Q: The target is a chemotaxis signal transduction protein from Eggerthellaceae.

Target sequence: MRVRDQRLRWIEKLISGNQQDVHRSNALVIPSESGNMAIAFTSIEEVVSAGEMRSLAFLPPEFSGVLPRSYELVPVLDAETPGDGESSHIVIVRSGDNLLGLRFVGTPYVVNLDETKHAPLKTRCPQGFDHETLPVLDVDAIVDMLLAAGR

Starting minibinder: MRRRRKGEPLNMEEFEEVLSGYLGPEDLEAVMDFARALESGDDEIFRRAMEKHLSAALGDAVPELSVSTVKKAWRILLAFDYRMLLDALDN

Structure prediction before any mutation:
């Protein structure tokens, strides 16, 4: 097992472990094409391998596929599109009754937001942030934006 | 196609016509089957579309998915296409 795969399994265990202490201020930092972005643990349902994703040919090009999970169907967007043969992972986030997957390539890490300069990110693309400020994905804003596009 | 004002919603025939420029026949059929099922409000019509179009990709997961679950995902998935098409027509 590669070191990257062991680190991701450790992160998966961390998310599922003692939720009160670990999740209070912690966030998962994932790489993206536009730079790193953070997702608060309180918004994360799960991190899974992208091999569980299924492609549907008729989806808009922005959606890479769907994850069928026991009685749920999760649309997936790319933070970064993997190249051929490149392994990737999906972080599943929740806003109310809606689930959304974000596919990323590379090695995530955990930060404590109480100890990190950060600001909310309301789009998938971190722009306008200085390099010292960690963008934190506003999951509710992203899901609301996606739902509003269809109204 | 009728003359449209900027930002006016597409009717079902206009939606299908515009999508036909981007999707092959099988993909267009899938999107239109789901769009018509949503418009009908009939969960049985929606269930049949799920069985018809999702079974090849999702297999045994399809019977486990409720219509309401797939409708939630579908609202996210198709909302972007509809807005993109309106923007393309108005620009």
């Amino acid at each position: 097992m590669r070191v990257r795969d062991q680190r991701l399994r450790w992160i998966e265990k961390l998310i599922s472990g003692n939720q009160q202490d670990v999740h209070r201020s912690n966030a998962l930092v994932i790489p993206s094409e536009s730079g790193n972005m953070a997702i608060a643990f309180t918004s994360i349902e799960e991190v899974v391998s992208a091999g569980e994703m299924r492609s549907l040919a008729f989806l808009p090009p922005e959606f890479s596929g769907v994850l069928p999970r026991s009685y749920e169907l999760v649309p997936v967007l790319d933070a970064e599109t993997p190249g051929d043969g490149e392994s990737s992972h999906i972080v599943i986030v929740r806003s109310g009754d809606n689930l959304l997957g974000l596919r990323f390539v590379g090695t995530p890490y955990v930060v404590n937001l109480d100890e990190t300069k950060h600001a909310p990110l309301k789009t998938r693309c971190p722009q306008g942030f200085d390099h010292e400020t960690l963008p934190v994905l506003d999951v509710d804003a992203i899901v609301d934006m996606l739902l509003a596009a269809g109204r | 196609m009728r003359r449209r004002r900027k930002g006016e919603p597409l009717n079902m025939e206009e939606f299908e016509e515009v999508l036909s420029g981007y999707l092959g026949p099988e993909d267009l059929e899938a999107v239109m089957d789901f769009a018509r099922a949503l418009e009908s409000g009939d969960d049985e019509i929606f269930r049949r579309a799920m069985e018809k179009h999702l079974s090849a990709a999702l297999g045994d997961a399809v019977p486990e998915l409720s219509v309401s679950t797939v409708k939630k995902a579908w609202r996210i998935l198709l909302a972007f296409d509809y807005r993109m098409l309106l923007d393309a027509l108005d620009n």

All structures and binding outcomes here are computational estimates, not measurements.

The first mutation is D27→I, in the binder's second helix, where the aspartate rests against target A57 and F58. Is this design a stronger or weaker binder than its parent, the starting sequence?

A: Much weaker, by prediction, so D27 stays. No reliable pose emerges to explain it, though the site may prefer a polar side chain to a branched, oily one.

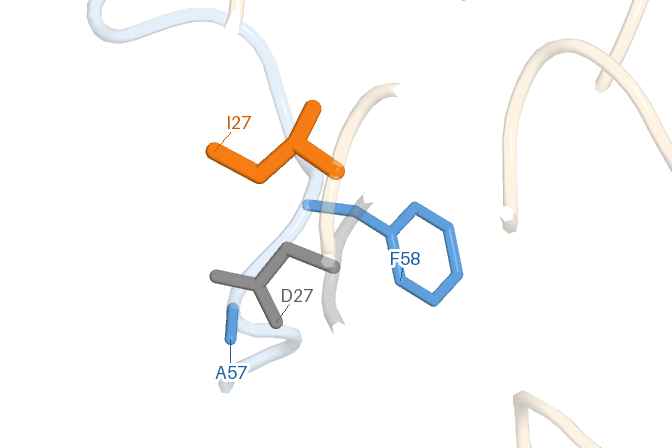
D27→I beside target A57 and F58, with the old side chain gray, the new one orange and target residues blue. Each close-up shows one of several predicted models, with close polar atoms joined by dashes; some don't hold up in repeat predictions, and the text doesn't count them.

Q: Binder L54, in the third helix, touches target L56. Does L54→I improve binding?

A: No, it is a predicted regression, and L54 stays. The new contacts are uncertain. Both side chains are hydrophobic and the same size, so leucine's shape probably matters.

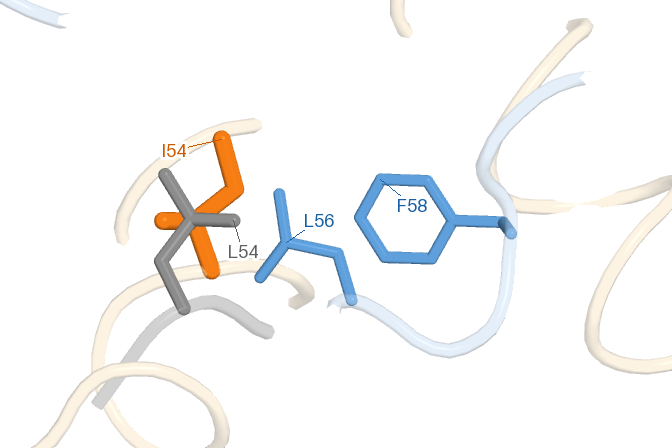
L54→I with target L56 and F58.

Q: In the fourth helix, binder A73 sits against target L73 and P75, while binder R75 grazes target L147. What is the net effect of A73→V with R75→E?

A: A net loss in computed binding, so neither is kept. The complex cannot be placed confidently. Valine may crowd its neighbors or the charge reversal may hurt, but this pair cannot separate the two.

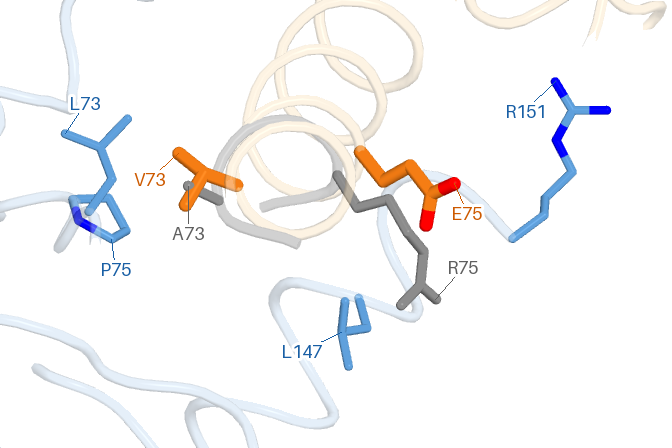
A73→V and R75→E with target L73, P75, L147 and R151.

Q: Binder K72, in the same helix, hydrogen-bonds to the backbone of target D97. Does K72→R hold the target more firmly?

A: No, about as firmly in the model, so the parent stands. Arginine keeps the bond and lies against D97, apparently doing much the same job as lysine.

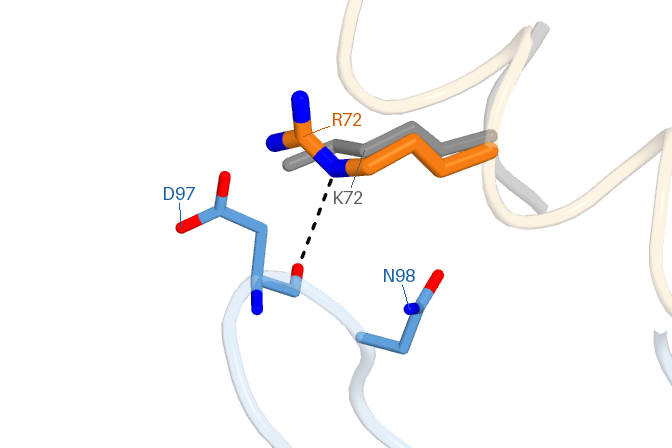
K72→R with target D97 and N98.

Q: Further along, binder F80 contacts target E62 and F63. Does F80→S make a stronger binder or a weaker one?

A: Neither; predicted binding is about equal, and the parent is unchanged. Serine hydrogen-bonds to E62, which may offset whatever packing the ring supplies.

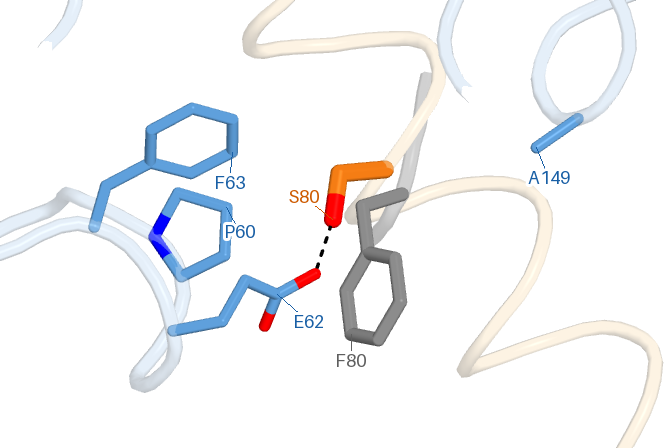
F80→S with target P60, E62, F63 and A149.

Q: Binder loop residue E64 brushes target Y71, and binder R75 just reaches target L147. Is E64→M with R75→K an improvement?

A: No, modelled binding worsens, and both are dropped. There is no dependable pose, and such faint original contacts do not explain the loss.

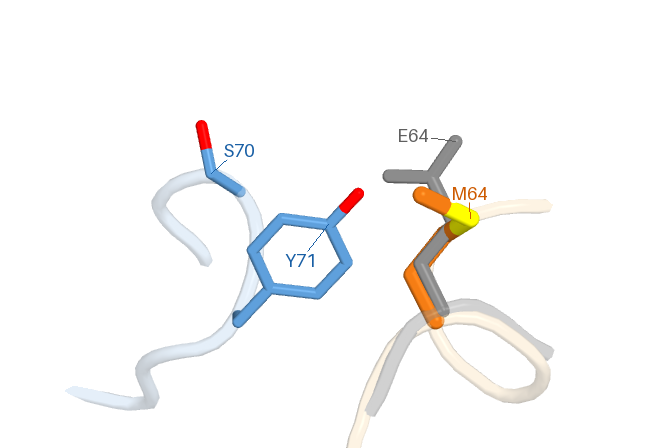
E64→M with target S70 and Y71.

Q: Binder T69, early in the fourth helix, touches target E72 and hydrogen-bonds to the backbone of target Y71. What is the net effect of T69→S?

A: A large predicted gain, making this the new parent. Serine still touches E72 but bonds to the backbone of target L73. Binder S66 gains hydrogen bonds with the Y71 backbone, including a backbone-to-backbone link, while binder K72 loses its bond to target D97. Removing threonine's methyl group plausibly lets the loop and helix settle better against this stretch of target backbone.

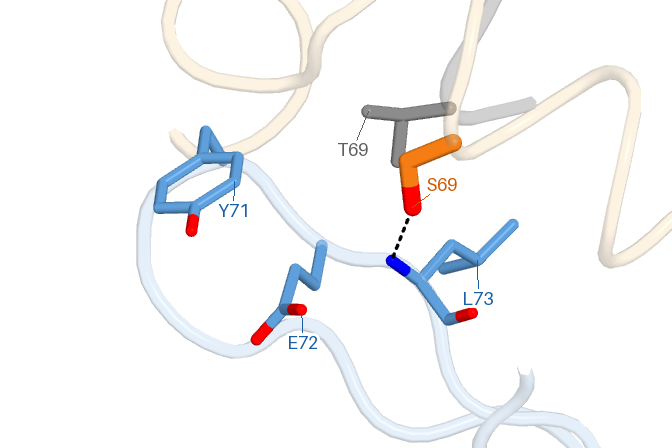
T69→S with target Y71, E72 and L73.

Q: In the third helix, binder L54 meets target L56, and binder A57 skims target R54, S55 and L56. Does L54→Y with A57→E bind more firmly than the new parent?

A: No, far less firmly by prediction, and neither is kept. Both positions retain their contacts, and binder L58 even gains one with L56, so the contacts leave the loss unexplained. Tyrosine may fit poorly, but glutamate could equally be responsible.

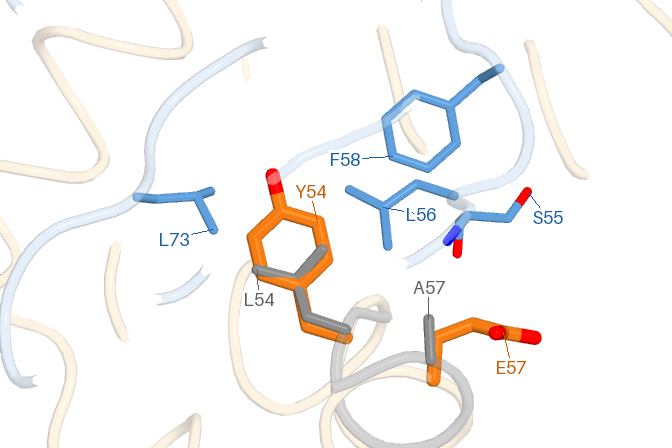
L54→Y and A57→E with target S55, L56, F58 and L73.

Q: Binder A73 nestles against target L73 and P75. Is the A73→E design stronger or weaker?

A: Much weaker in the model, so alanine stays. Glutamate reaches target P75, N98 and L99, bonding to the L99 backbone, and binder K72 and I76 gain contacts with N98. However, binder S69 loses its bond to target L73, and binder S66 loses a bond to target Y71. A larger, charged residue in this hydrophobic spot probably shifts the helix. The earlier loss involving valine is also consistent with limited room.

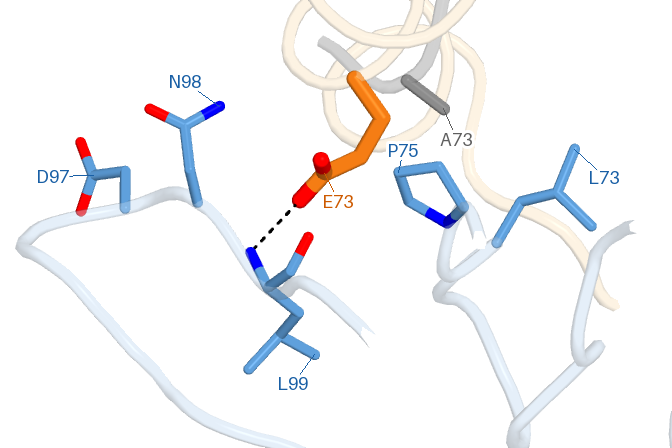
A73→E with target L73, P75, D97, N98 and L99.

Q: Binder R83, late in the fourth helix, leans on target A149. Does R83→V improve binding?

A: No, computed binding is neither better nor worse, and R83 stays. Valine keeps that contact, while binder A79 gains one with A149 and binder F80 with target F63. Arginine's charge seems dispensable in this parent.

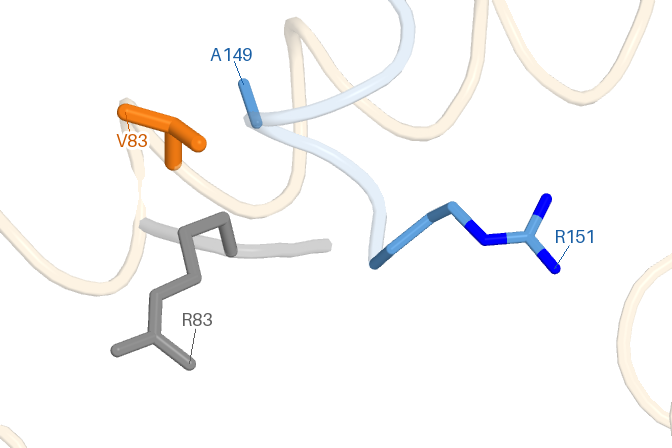
R83→V with target A149 and R151.

Q: Binder E64 lightly touches target S70 and Y71, and binder K72 now rests against target D97. What is the net effect of E64→K with K72→R?

A: A net gain in predicted binding, and both enter the parent. K64 remains peripheral, while R72 restores the bond to the D97 backbone. Binder A79 also meets target L147, and binder F80 meets target F63. Arginine may help now that lysine has lost that bond, but it made little difference alone earlier, so neither mutation can take sole credit.

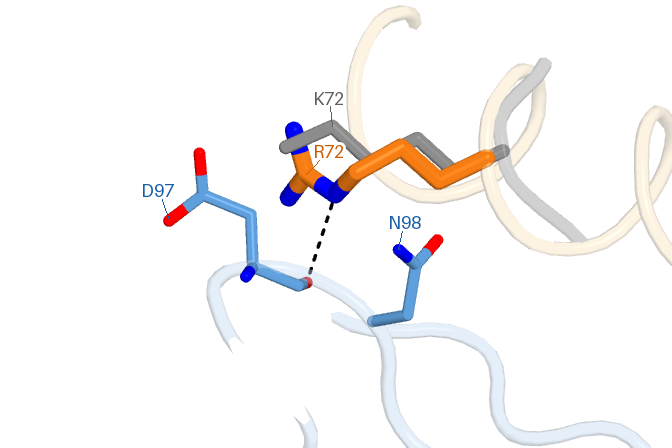
K72→R with target D97 and N98.

Q: Binder D27 lies against target A57 and F58, and binder R72 bonds to target D97. Does D27→M with R72→G hold the target more firmly?

A: No, the expected hold is far weaker, and both are discarded. Methionine touches F58 but loses A57, and glycine makes no lasting contact. Glycine also tends to destabilize helices, so either mutation could contribute.

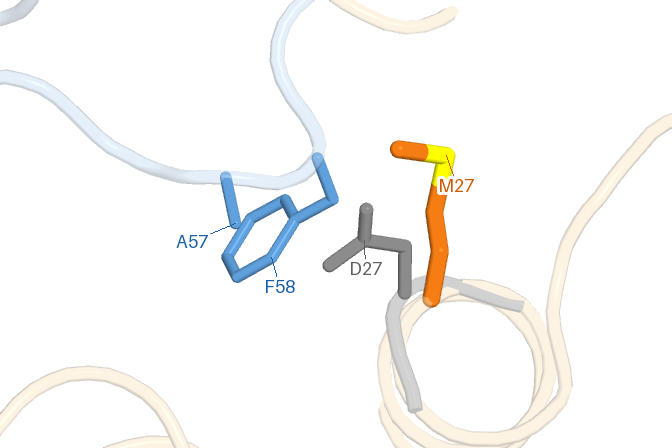
D27→M with target A57 and F58.

Q: Binder I76, midway along the fourth helix, sits among target F63, P75, L146 and L147. Is I76→Y stronger or weaker than the parent?

A: Weaker, by prediction, so I76 stays. Tyrosine keeps those neighbors and adds target N98 and V143. Touching more need not mean fitting better: its ring and hydroxyl may be too bulky or polar for this hydrophobic pocket.

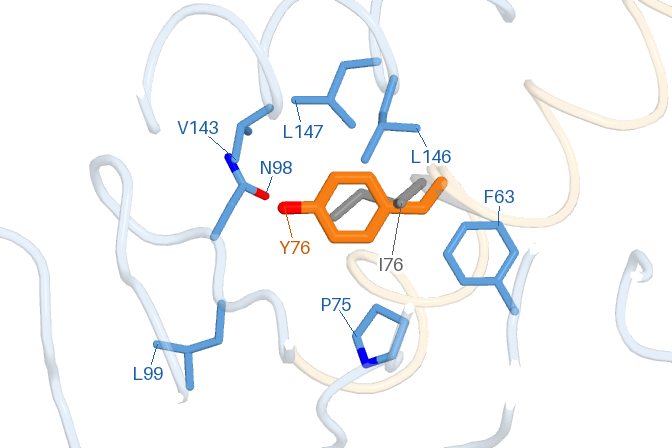
I76→Y with target F63, P75, N98, L99, V143, L146 and L147.

Q: Binder Y82, on the same helix, only grazes target A149. Is Y82→G an improvement?

A: No, modelled binding is about the same, and the parent keeps tyrosine. Glycine has no stable contact, suggesting that the ring contributes little here.

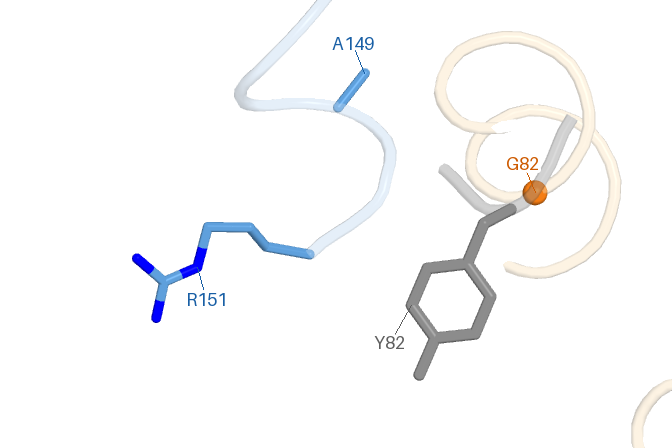
Y82→G with target A149 and R151.

Q: Binder F80 now touches target P60, E62, F63 and L146. What is the net effect of F80→A?

A: A large computed gain, and this becomes the parent. Alanine retains P60 and F63, binder Y82 settles against target A149, and binder R83 hydrogen-bonds to the L146 backbone. A smaller side chain may let the helix sit closer. Serine is small too and brought no gain, perhaps because it is polar and less helix-friendly, or because its parent was different.

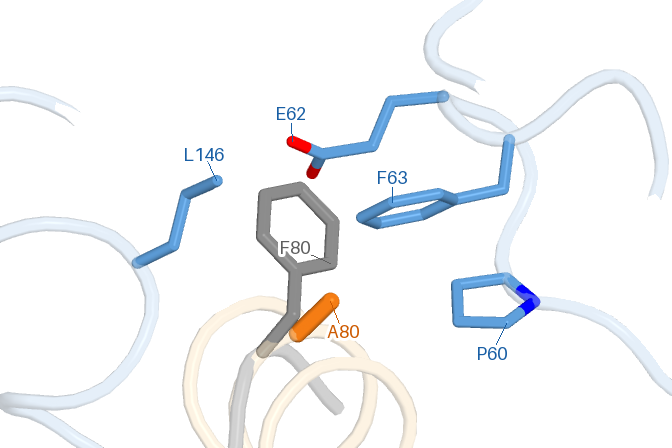
F80→A with target P60, E62, F63 and L146.

Q: Binder D27 contacts target A57 and F58, while binder K64 brushes target S70 and Y71. Does D27→N with K64→S bind more firmly?

A: No, about as firmly by prediction, so neither is adopted. Both keep the same contacts. Unless their effects cancel, neither charge is essential, and asparagine probably suits position 27 because it resembles aspartate in shape and polarity.

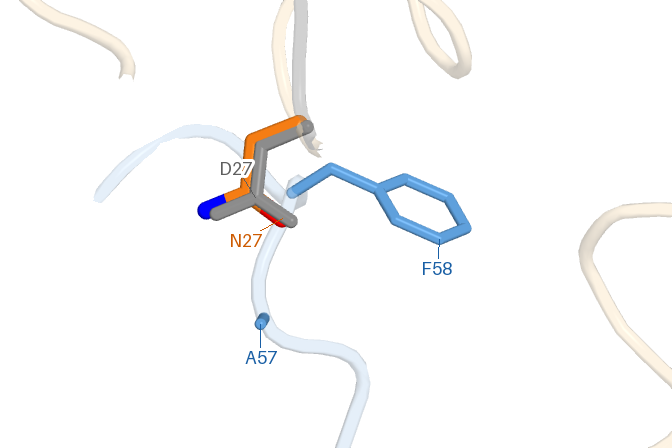
D27→N with target A57 and F58.

Q: Which design is best overall?

A: The one carrying E64→K, T69→S, K72→R and F80→A, predicted to bind far better than the start, with a confidently modelled interface.

Final sequence: MRRRRKGEPLNMEEFEEVLSGYLGPEDLEAVMDFARALESGDDEIFRRAMEKHLSAALGDAVPKLSVSSVKRAWRILLAADYRMLLDALDN

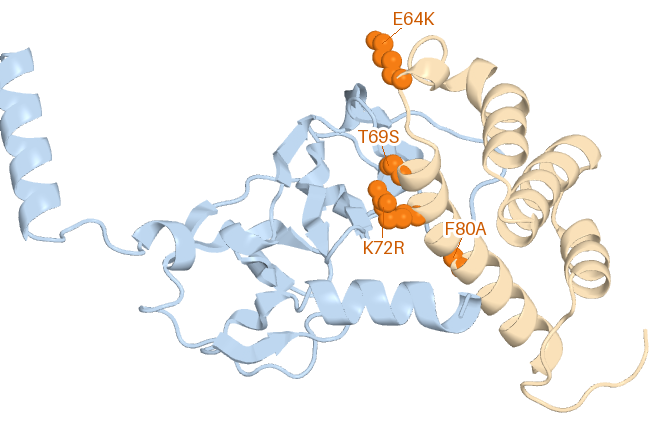
The final complex, with the target pale blue, the binder pale orange and side chains that differ from the start as orange spheres.

Q: What does this target want from a binder?

A: The predictions favor a closely fitting hydrophobic face on the fourth helix. Binder A73 meets target L73 and P75, binder I76 and L77 cover target F63 and P75, and binder A80 meets target P60 and F63. Alongside, binder A30, V31, F34 and W74 surround target F58, and binder L54 touches target L56.

Hydrogen bonds to the target's backbone border that core, from binder S66 to Y71, S69 to L73, R72 to D97 and R83 to L146. The favored side chains are serine at 69, alanine at 73 and 80, isoleucine at 76, leucine at 54, a long basic residue at 72 and a compact polar one at 27. Positions 82 and 83 appear tolerant, at least before F80→A.

The predictions argue against hydrophobic replacements at 27, reshaping L54, and added bulk at 73 or 76, even when the larger residue reaches more of the target.